# Substitutions in an antibody Fv against a hemerythrin family protein

The target was a hemerythrin family protein from Desulfovibrionaceae.

Target sequence: MIAWDESLAVGVTEIDEQHQAIIRLINDLAARQGQAEEADAAKALAFLRAYLHDHFDLETELMLDLGYPELDAHRQQHELFANHVIFFEIEKEFGVVSEQMLADILVFLKEWFISHITQEDKALGEFVRVQAMSG

Starting Fv, numbered sequentially along each chain: VH: QVQLVQSGAEVKKPGASVKVSCKASGYTFTYQDINWVRQAPGQGLEWMGWISPWYGSPNYAQKVQGRVTMTADTSTSTAYMDLRSLRSDDTAVYYCARLLPYRSRLRVAVWGQGTTVTVSS VL: DIVMTQTPLSLSVTPGQPASISCKSSQSLSSDFDITYLYWYLQKPGQPPQLLIYKASNRASGVPDRFSGSGSGTDFTLKISRVEAEDVGIYYCMQKLVGLYTFGQGTKVEIK

Computed backbone of the complex, before any changes:
Amino acid sequence: MIAWDESLAVGVTEIDEQHQAIIRLINDLAARQGQAEEADAAKALAFLRAYLHDHFDLETELMLDLGYPELDAHRQQHELFANHVIFFEIEKEFGVVSEQMLADILVFLKEWFISHITQEDKALGEFVRVQAMSG
Amino acid sequence: QVQLVQSGAEVKKPGASVKVSCKASGYTFTYQDINWVRQAPGQGLEWMGWISPWYGSPNYAQKVQGRVTMTADTSTSTAYMDLRSLRSDDTAVYYCARLLPYRSRLRVAVWGQGTTVTVSS
Amino acid sequence: DIVMTQTPLSLSVTPGQPASISCKSSQSLSSDFDITYLYWYLQKPGQPPQLLIYKASNRASGVPDRFSGSGSGTDFTLKISRVEAEDVGIYYCMQKLVGLYTFGQGTKVEIK
Repeated sequence: MIAWDESLAVGVTEIDEQHQAIIRLINDLAARQGQAEEADAAKALAFLRAYLHDHFDLETELMLDLGYPELDAHRQQHELFANHVIFFEIEKEFGVVSEQMLADILVFLKEWFISHITQEDKALGEFVRVQAMSG
Repeated sequence: QVQLVQSGAEVKKPGASVKVSCKASGYTFTYQDINWVRQAPGQGLEWMGWISPWYGSPNYAQKVQGRVTMTADTSTSTAYMDLRSLRSDDTAVYYCARLLPYRSRLRVAVWGQGTTVTVSS
Repeated sequence: DIVMTQTPLSLSVTPGQPASISCKSSQSLSSDFDITYLYWYLQKPGQPPQLLIYKASNRASGVPDRFSGSGSGTDFTLKISRVEAEDVGIYYCMQKLVGLYTFGQGTKVEIK
């Protein structure tokens, strides 16, 4: 279970709002462990994947608007994540996500997402703050 | 100028396939999704799906799921839509498009000129 | 899938008069994240569509201020304060919610 606190905030309102929503979606998926409704877990995972794609689009648009110098490196982290999530999507195509598979997905999502927002998104947030002071 | 330039008109028989191309210029191709939208004669717009050139992943409308493949070639800045098992009700003008700006007054939705696909016996 | 319903499907308007187009969605387009995923397009005769309004109420670049969008949840409106000859065409609302897009049926606007 991931709890939101202000240490996770990157300082960009739309991004922080979407980060909180993603945390809620990960926690909702985690609450399905032991409930073993494989079709429901597969639907929740598909929703989270689509939401993350939209979230990455928001970050890309912001980086383009600001001329963010680390845009390509930041997007490479998104690509690595997306490639890993594609493998999970292939497995769920049969309509089944096993208990062990769900557990493995949740560990990956939690670790990757927390690392991403505390490193790459924080750096983006700092750049936004510096640009606003210069502007 | 941002442009999306599509391949020419196609005439096909039922059961065949069609592959429409969409060449992008005037922006970095991998930074935005390419959407495909079709319009049958005298009908409204129907969204078919999008392809992410950066991630290589598509998302398809339910109505065409299983019959369509959307791809992107980043070396040529070209998106493709391959529609298989054609039926007469697939007769339409097919557009590629960048549909949305999320935030910026500086980003404009851009549509290709359209590709007419006619499916007849 | 989300169904988008436009009314009316056709309008005949005297030049200089206002016009109003309604778009209703089968489910809320306002997410938990306070983003409204509703867009308006105009397709002029013989042209591809062009974006007029994004996120329910924001005018796209180059769109005259006689166009305005409003609404939230399931009910949305496009208003043209004074219809001009160049405004003729078919108006579409479109939703984008979590990677899926749906157009309304379209509203044809003509000049009397």

All structures and binding effects were computed rather than measured, and could be mistaken.

## Heavy aspartate 33 to glutamate and heavy tryptophan 54 to methionine

In the starting design, the first baseline, heavy Asp33 hydrogen-bonded to target His53 near the like-charged Asp57. Heavy Trp54 lay against target Arg75 and Glu79 and hydrogen-bonded to the Arg75 backbone. The double variant was predicted to bind far worse and was dropped. It could not be placed reliably on the target, and neither substitution could be singled out.

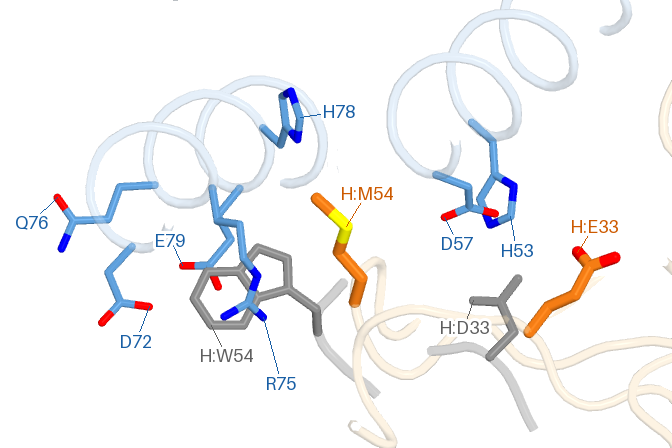
Heavy aspartate 33 to glutamate and tryptophan 54 to methionine, with old side chains gray, new ones orange and target residues, including His53 and Arg75, blue. These views use one predicted model apiece and draw its polar contacts as dashes; a bond that most other predictions lack is treated as absent in the text.

## Heavy tryptophan 50 to threonine

Heavy Trp50 rested against target His53. The call for threonine was that predicted binding fell, so tryptophan stayed. No dependable binding geometry emerged, perhaps because a small side chain could not replace the broad ring.

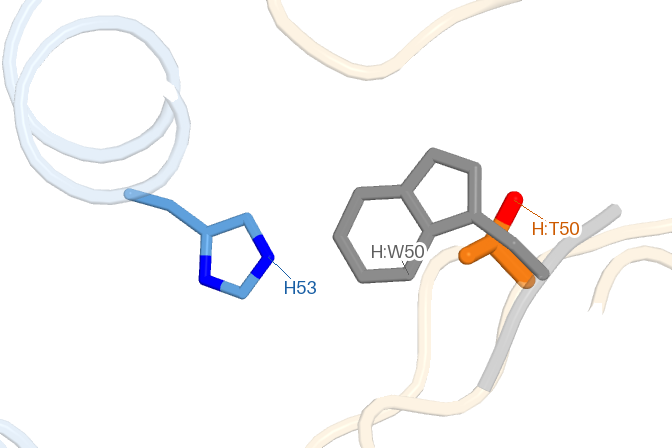
Heavy tryptophan 50 to threonine, beside target His53.

## Heavy tyrosine 102 to histidine

Heavy Tyr102 met target Glu61 through packing and a backbone hydrogen bond. The binder with histidine was a comparable predicted hit to the baseline, which was retained. Histidine kept the packing without the bond, suggesting that either ring could serve.

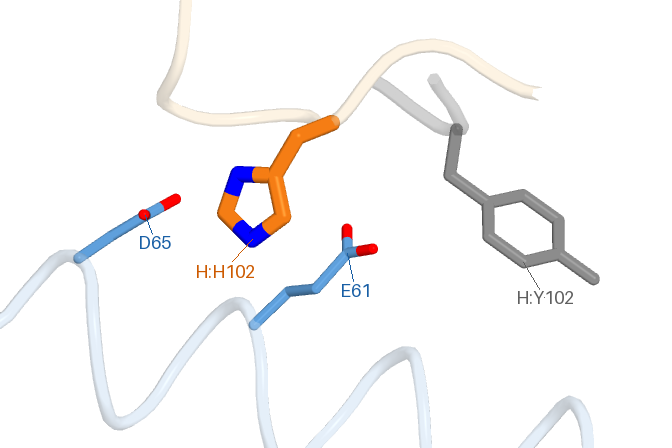
Heavy tyrosine 102 to histidine near target Glu61 and Asp65, with the old binder overlaid on the new pose.

## Heavy tryptophan 54 to phenylalanine and light leucine 38 to aspartate

Heavy Trp54 contacted target Arg75 and Glu79, whereas light Leu38 had no consistent target partner. With both substitutions, the binder ranked far above the baseline in predicted binding and replaced it.

Heavy Phe54 kept both packing contacts but gave up the hydrogen bond. Elsewhere, the heavy Ser104 backbone bonded to target Asp65 and light Ile35 met target Asp54, while heavy Arg103 lost its packing with target Leu58 and its backbone bond to Glu61. The loops may have settled more favorably, but this step did not separate the two effects.

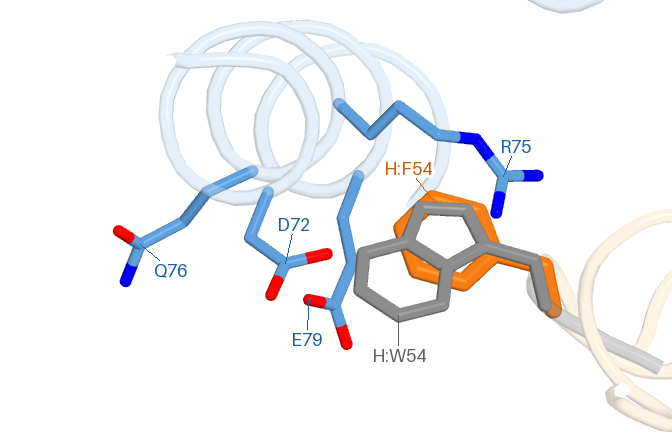
Heavy tryptophan 54 to phenylalanine, near target Arg75 and Glu79.

## Light valine 98 to leucine

Light Val98 sat against target Phe47, Ala50 and Tyr51. The leucine variant was predicted to bind worse and was set aside. Leucine gained a backbone bond to target Asp54 but kept only Tyr51 of those partners, and light Ile35 lost target Tyr51 and Asp54. The longer side chain probably fitted this hydrophobic patch less comfortably.

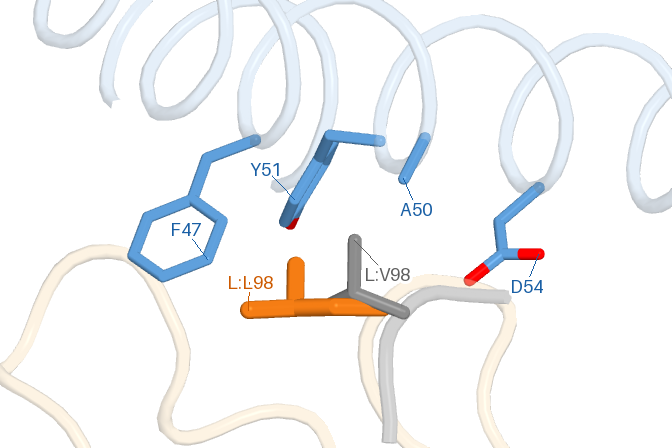
Light valine 98 to leucine, with target Phe47, Ala50, Tyr51 and Asp54.

## Heavy serine 104 to tyrosine

Heavy Ser104 hydrogen-bonded to target Asp65 through both backbone and side chain. For tyrosine, computed binding was down, and the baseline stood. The ring lay against target Leu64 and Asp65 without either bond, apparently a poor exchange beside a carboxylate.

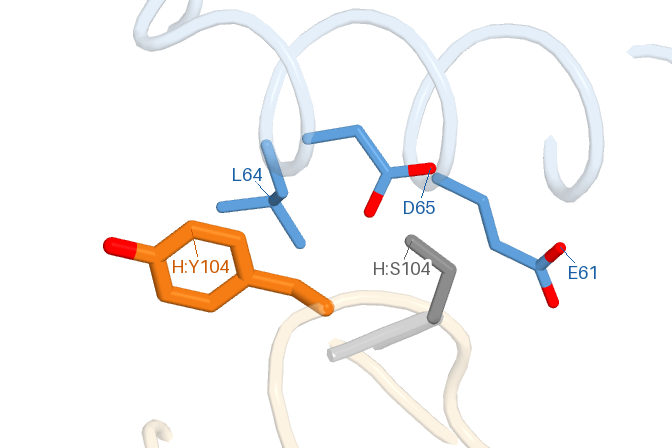
Heavy serine 104 to tyrosine, near target Leu64 and Asp65.

## Heavy arginine 105 to methionine and light glycine 99 to tyrosine

Heavy Arg105 grazed target Leu64 and Asp65, and the light Gly99 backbone hydrogen-bonded to target Asp54. The binder with both substitutions was a far weaker predicted hit than the baseline and was discarded. Its position on the target was uncertain. Crowding by the tyrosine was plausible, although methionine may have contributed.

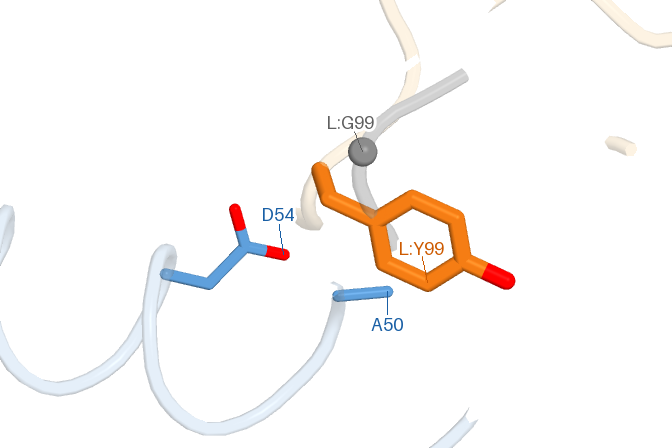
Light glycine 99 to tyrosine, near target Ala50 and Asp54.

## Light glycine 99 to asparagine

This step changed only light Gly99, the backbone partner of target Asp54. With asparagine, the binder was expected to rank far below the baseline, so glycine remained. Again no reliable complex was obtained. Both results at this position suggested a need for glycine's small size or backbone freedom.

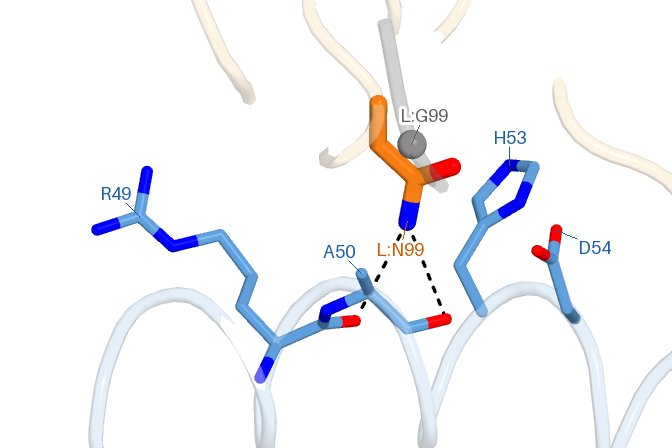
Light glycine 99 to asparagine, near target Ala50, His53 and Asp54.

## Heavy leucine 100 to alanine

Heavy Leu100 made no persistent contact with the target. The alanine variant was predicted to bind better and became the baseline. Alanine also stayed clear of the target, but heavy Tyr102 and Arg103 gained backbone bonds to target Glu61, and Tyr102 reached target Leu58. Heavy Asp33 was no longer close to target Asp57, although heavy Ser104 lost its backbone bond to target Asp65. Removing bulk probably let CDR-H3 seat more favorably.

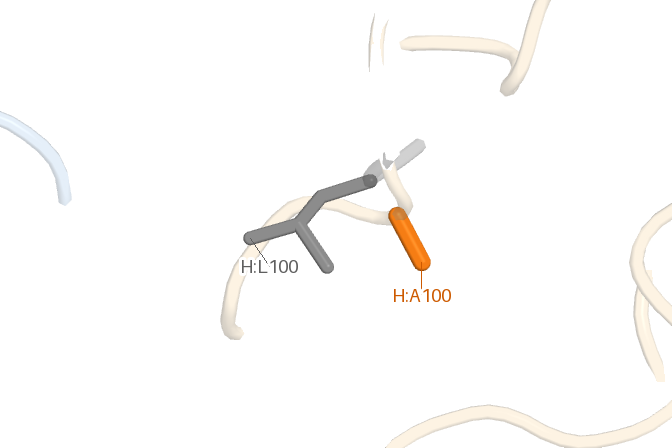
Heavy leucine 100 to alanine, with no target residue near enough to show.

## Heavy threonine 30 to tryptophan and heavy asparagine 59 to tryptophan

The heavy Thr30 backbone hydrogen-bonded to target Arg75, while heavy Asn59 lacked a steady partner. The call for this pair was lower predicted binding, and neither was kept. Heavy Trp30 only brushed target Arg75 and Glu79, and heavy Trp59 lay against target Arg49 and Ala50. The added contacts apparently did not offset the lost bond and the loss of heavy Arg103 packing against target Glu61.

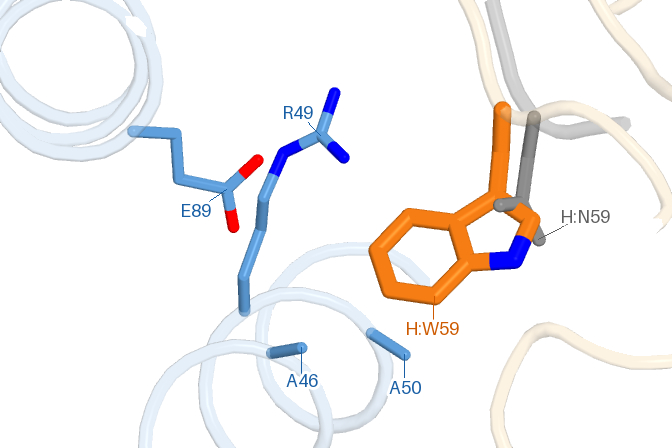
Heavy asparagine 59 to tryptophan, near target Arg49 and Ala50.

## Heavy tryptophan 50 to leucine and heavy tyrosine 55 to serine

Both original rings contacted target His53, and heavy Tyr55 also reached target His78, Glu79 and Ala82. The binder with these substitutions was a far weaker predicted hit, leaving the baseline unchanged. Heavy Leu50 made no stable contact, and heavy Ser55 merely skimmed target Ala82. Losing aromatic cover around the target histidines was the likely cause, with each substitution's share unresolved.

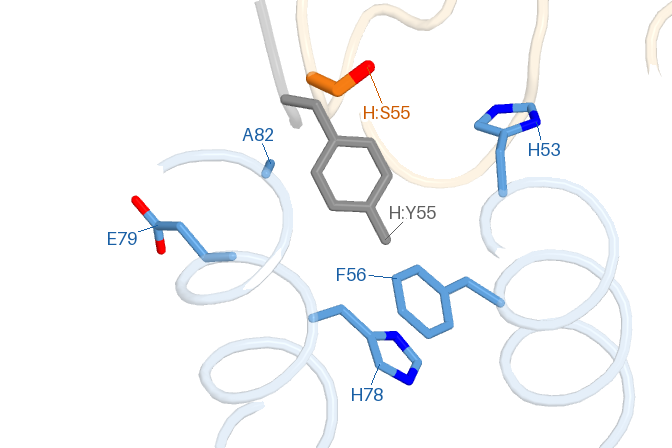
Heavy tyrosine 55 to serine, with target His53, His78, Glu79 and Ala82.

## Heavy tyrosine 55 to threonine

This step altered heavy Tyr55 alone, amid the same four target residues. With threonine, the binder ranked below the baseline in modelled binding and was not pursued. Threonine retained only target Ala82, the binder shifted, and the light chain lost contacts with target Arg24 and Tyr51. The ring may therefore have helped orient the whole Fv.

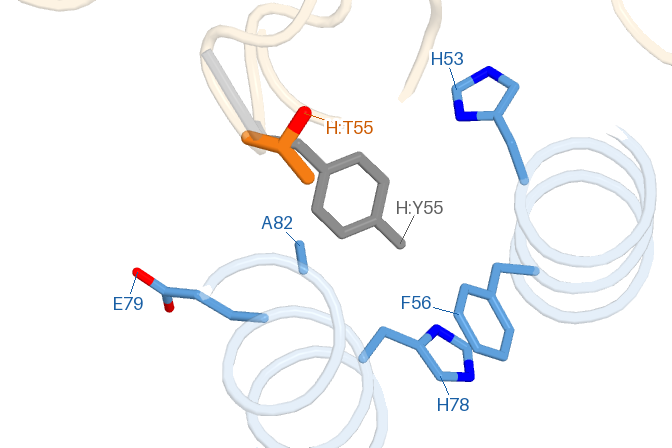
Heavy tyrosine 55 to threonine, with target His53, His78, Glu79 and Ala82.

## Light phenylalanine 33 to valine

Light Phe33 occupied a patch formed by target Ala21, Leu25, Phe47 and Tyr51. The valine variant was predicted to bind better and was carried forward. Valine packed against the first three and formed a backbone hydrogen bond to Tyr51, while light Asp34 no longer approached the like-charged target Glu17. A compact hydrophobic side chain may have allowed a better loop position.

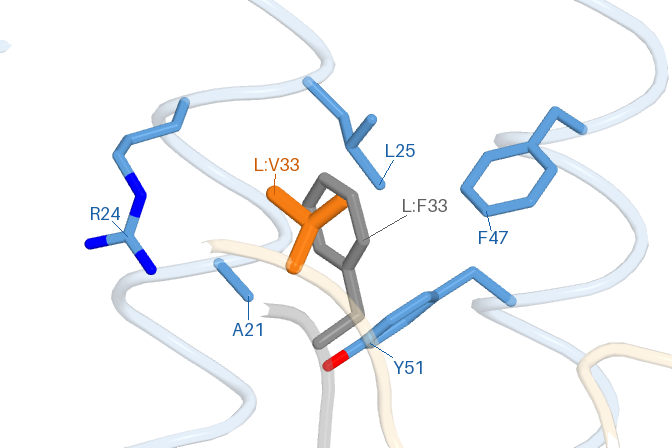
Light phenylalanine 33 to valine, with target Ala21, Leu25, Phe47 and Tyr51.

## Heavy tyrosine 31 to glutamate and light valine 98 to leucine

Heavy Tyr31 lay across target Leu64, Leu71 and Arg75, and light Val98 across target Phe47, Ala50 and Tyr51. For this pair, predicted binding was down, and the baseline held.

Heavy Glu31 kept only target Leu64, consistent with a charge suiting the leucine surface poorly. Light Leu98 retained all three partners this time and added a backbone bond to target Asp54, but light Lys96 lost its salt bridge there. Leucine alone had been unfavorable earlier, so both substitutions may have contributed.

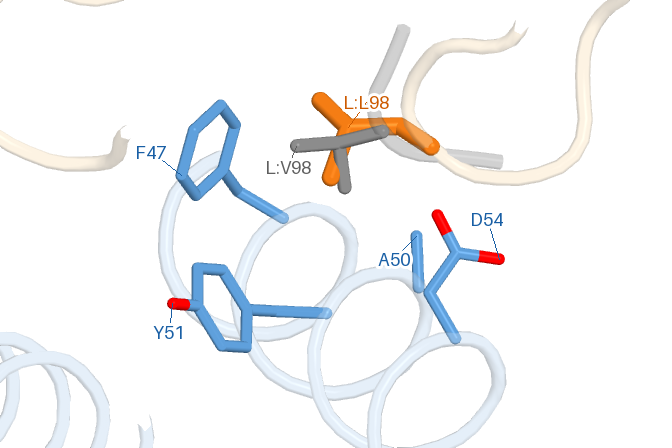
Light valine 98 to leucine, beside target Phe47, Ala50, Tyr51 and Asp54.

## Heavy threonine 30 to glutamine and heavy tyrosine 31 to tryptophan

Heavy Thr30 made its backbone bond to target Arg75, next to the patch covered by heavy Tyr31. The binder with both substitutions was a far weaker predicted hit than the baseline and was rejected. Heavy Trp31 kept the tyrosine's partners and added target Thr60, but heavy Gln30 lost the bond. Packing against target Glu61, Leu64 and Ala21 also diminished in other loops, suggesting that the pair disturbed the wider fit.

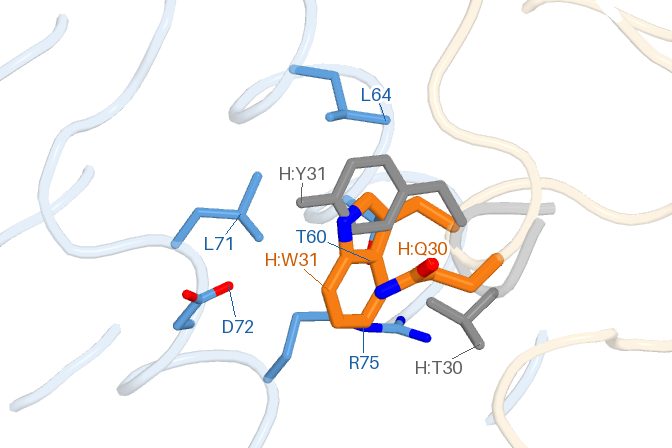
Heavy threonine 30 to glutamine and tyrosine 31 to tryptophan, near target Leu64, Leu71 and Arg75.

## Light lysine 55 to asparagine

Light Lys55 formed a salt bridge with target Glu14. With asparagine, the binder was expected to rank below the baseline, so lysine was kept. The shorter, neutral side chain had no regular target contact. Other contacts were both gained and lost, but the missing charge pair was the simplest explanation.

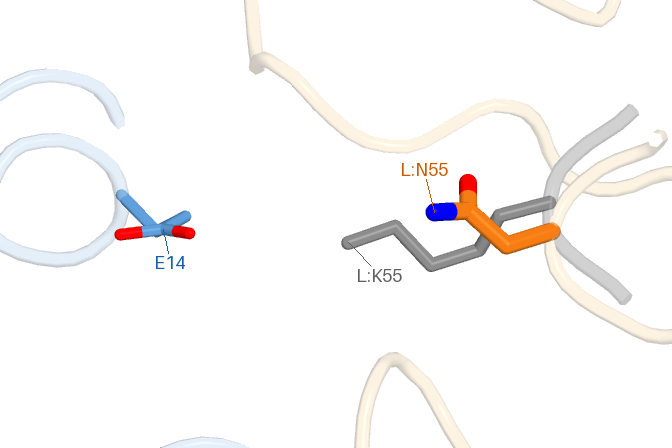
Light lysine 55 to asparagine, near target Glu14.

## The final design and what the predictions favored

The best design carried heavy tryptophan 54 to phenylalanine, heavy leucine 100 to alanine, light phenylalanine 33 to valine and light leucine 38 to aspartate. It was predicted to bind far better than the start, with a confidently modelled interface.

Final sequence: VH: QVQLVQSGAEVKKPGASVKVSCKASGYTFTYQDINWVRQAPGQGLEWMGWISPFYGSPNYAQKVQGRVTMTADTSTSTAYMDLRSLRSDDTAVYYCARLAPYRSRLRVAVWGQGTTVTVSS VL: DIVMTQTPLSLSVTPGQPASISCKSSQSLSSDVDITYDYWYLQKPGQPPQLLIYKASNRASGVPDRFSGSGSGTDFTLKISRVEAEDVGIYYCMQKLVGLYTFGQGTKVEIK

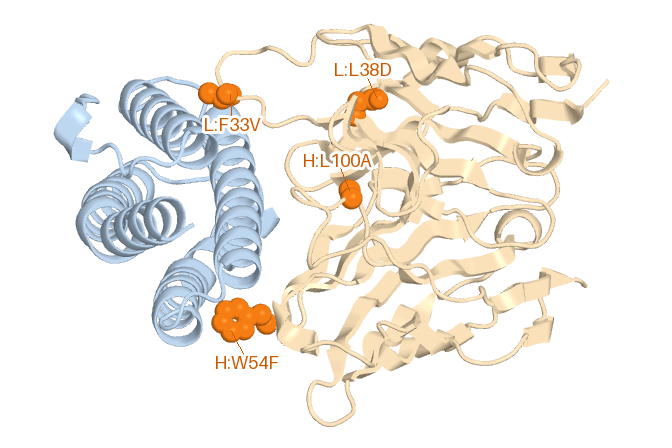
The final complex, with the target pale blue, the binder pale orange and side chains that differ from the start as orange spheres.

On this helical surface, the predictions favored aromatic side chains at heavy 50 and 55 around target His53, phenylalanine at heavy 54 against target Arg75 and Glu79, and the heavy Thr30 and Tyr31 pair beside target Arg75. Heavy 102 accepted tyrosine or histidine. Compact residues were preferred elsewhere: valine at light 33 and 98 around target Phe47 and Tyr51, glycine at light 99, alanine at heavy 100 and serine at heavy 104.

The modelled interface met the target's acidic residues with positive charges, pairing light Lys55 with Glu14, light Lys96 with Asp54, heavy Arg103 with Asp65 and heavy Arg107 with Asp57, although only the first was tested by substitution. The predictions argued against removing that charge, shrinking the rings around target His53, enlarging light 98 or 99, and adding bulk at the expense of backbone hydrogen bonds.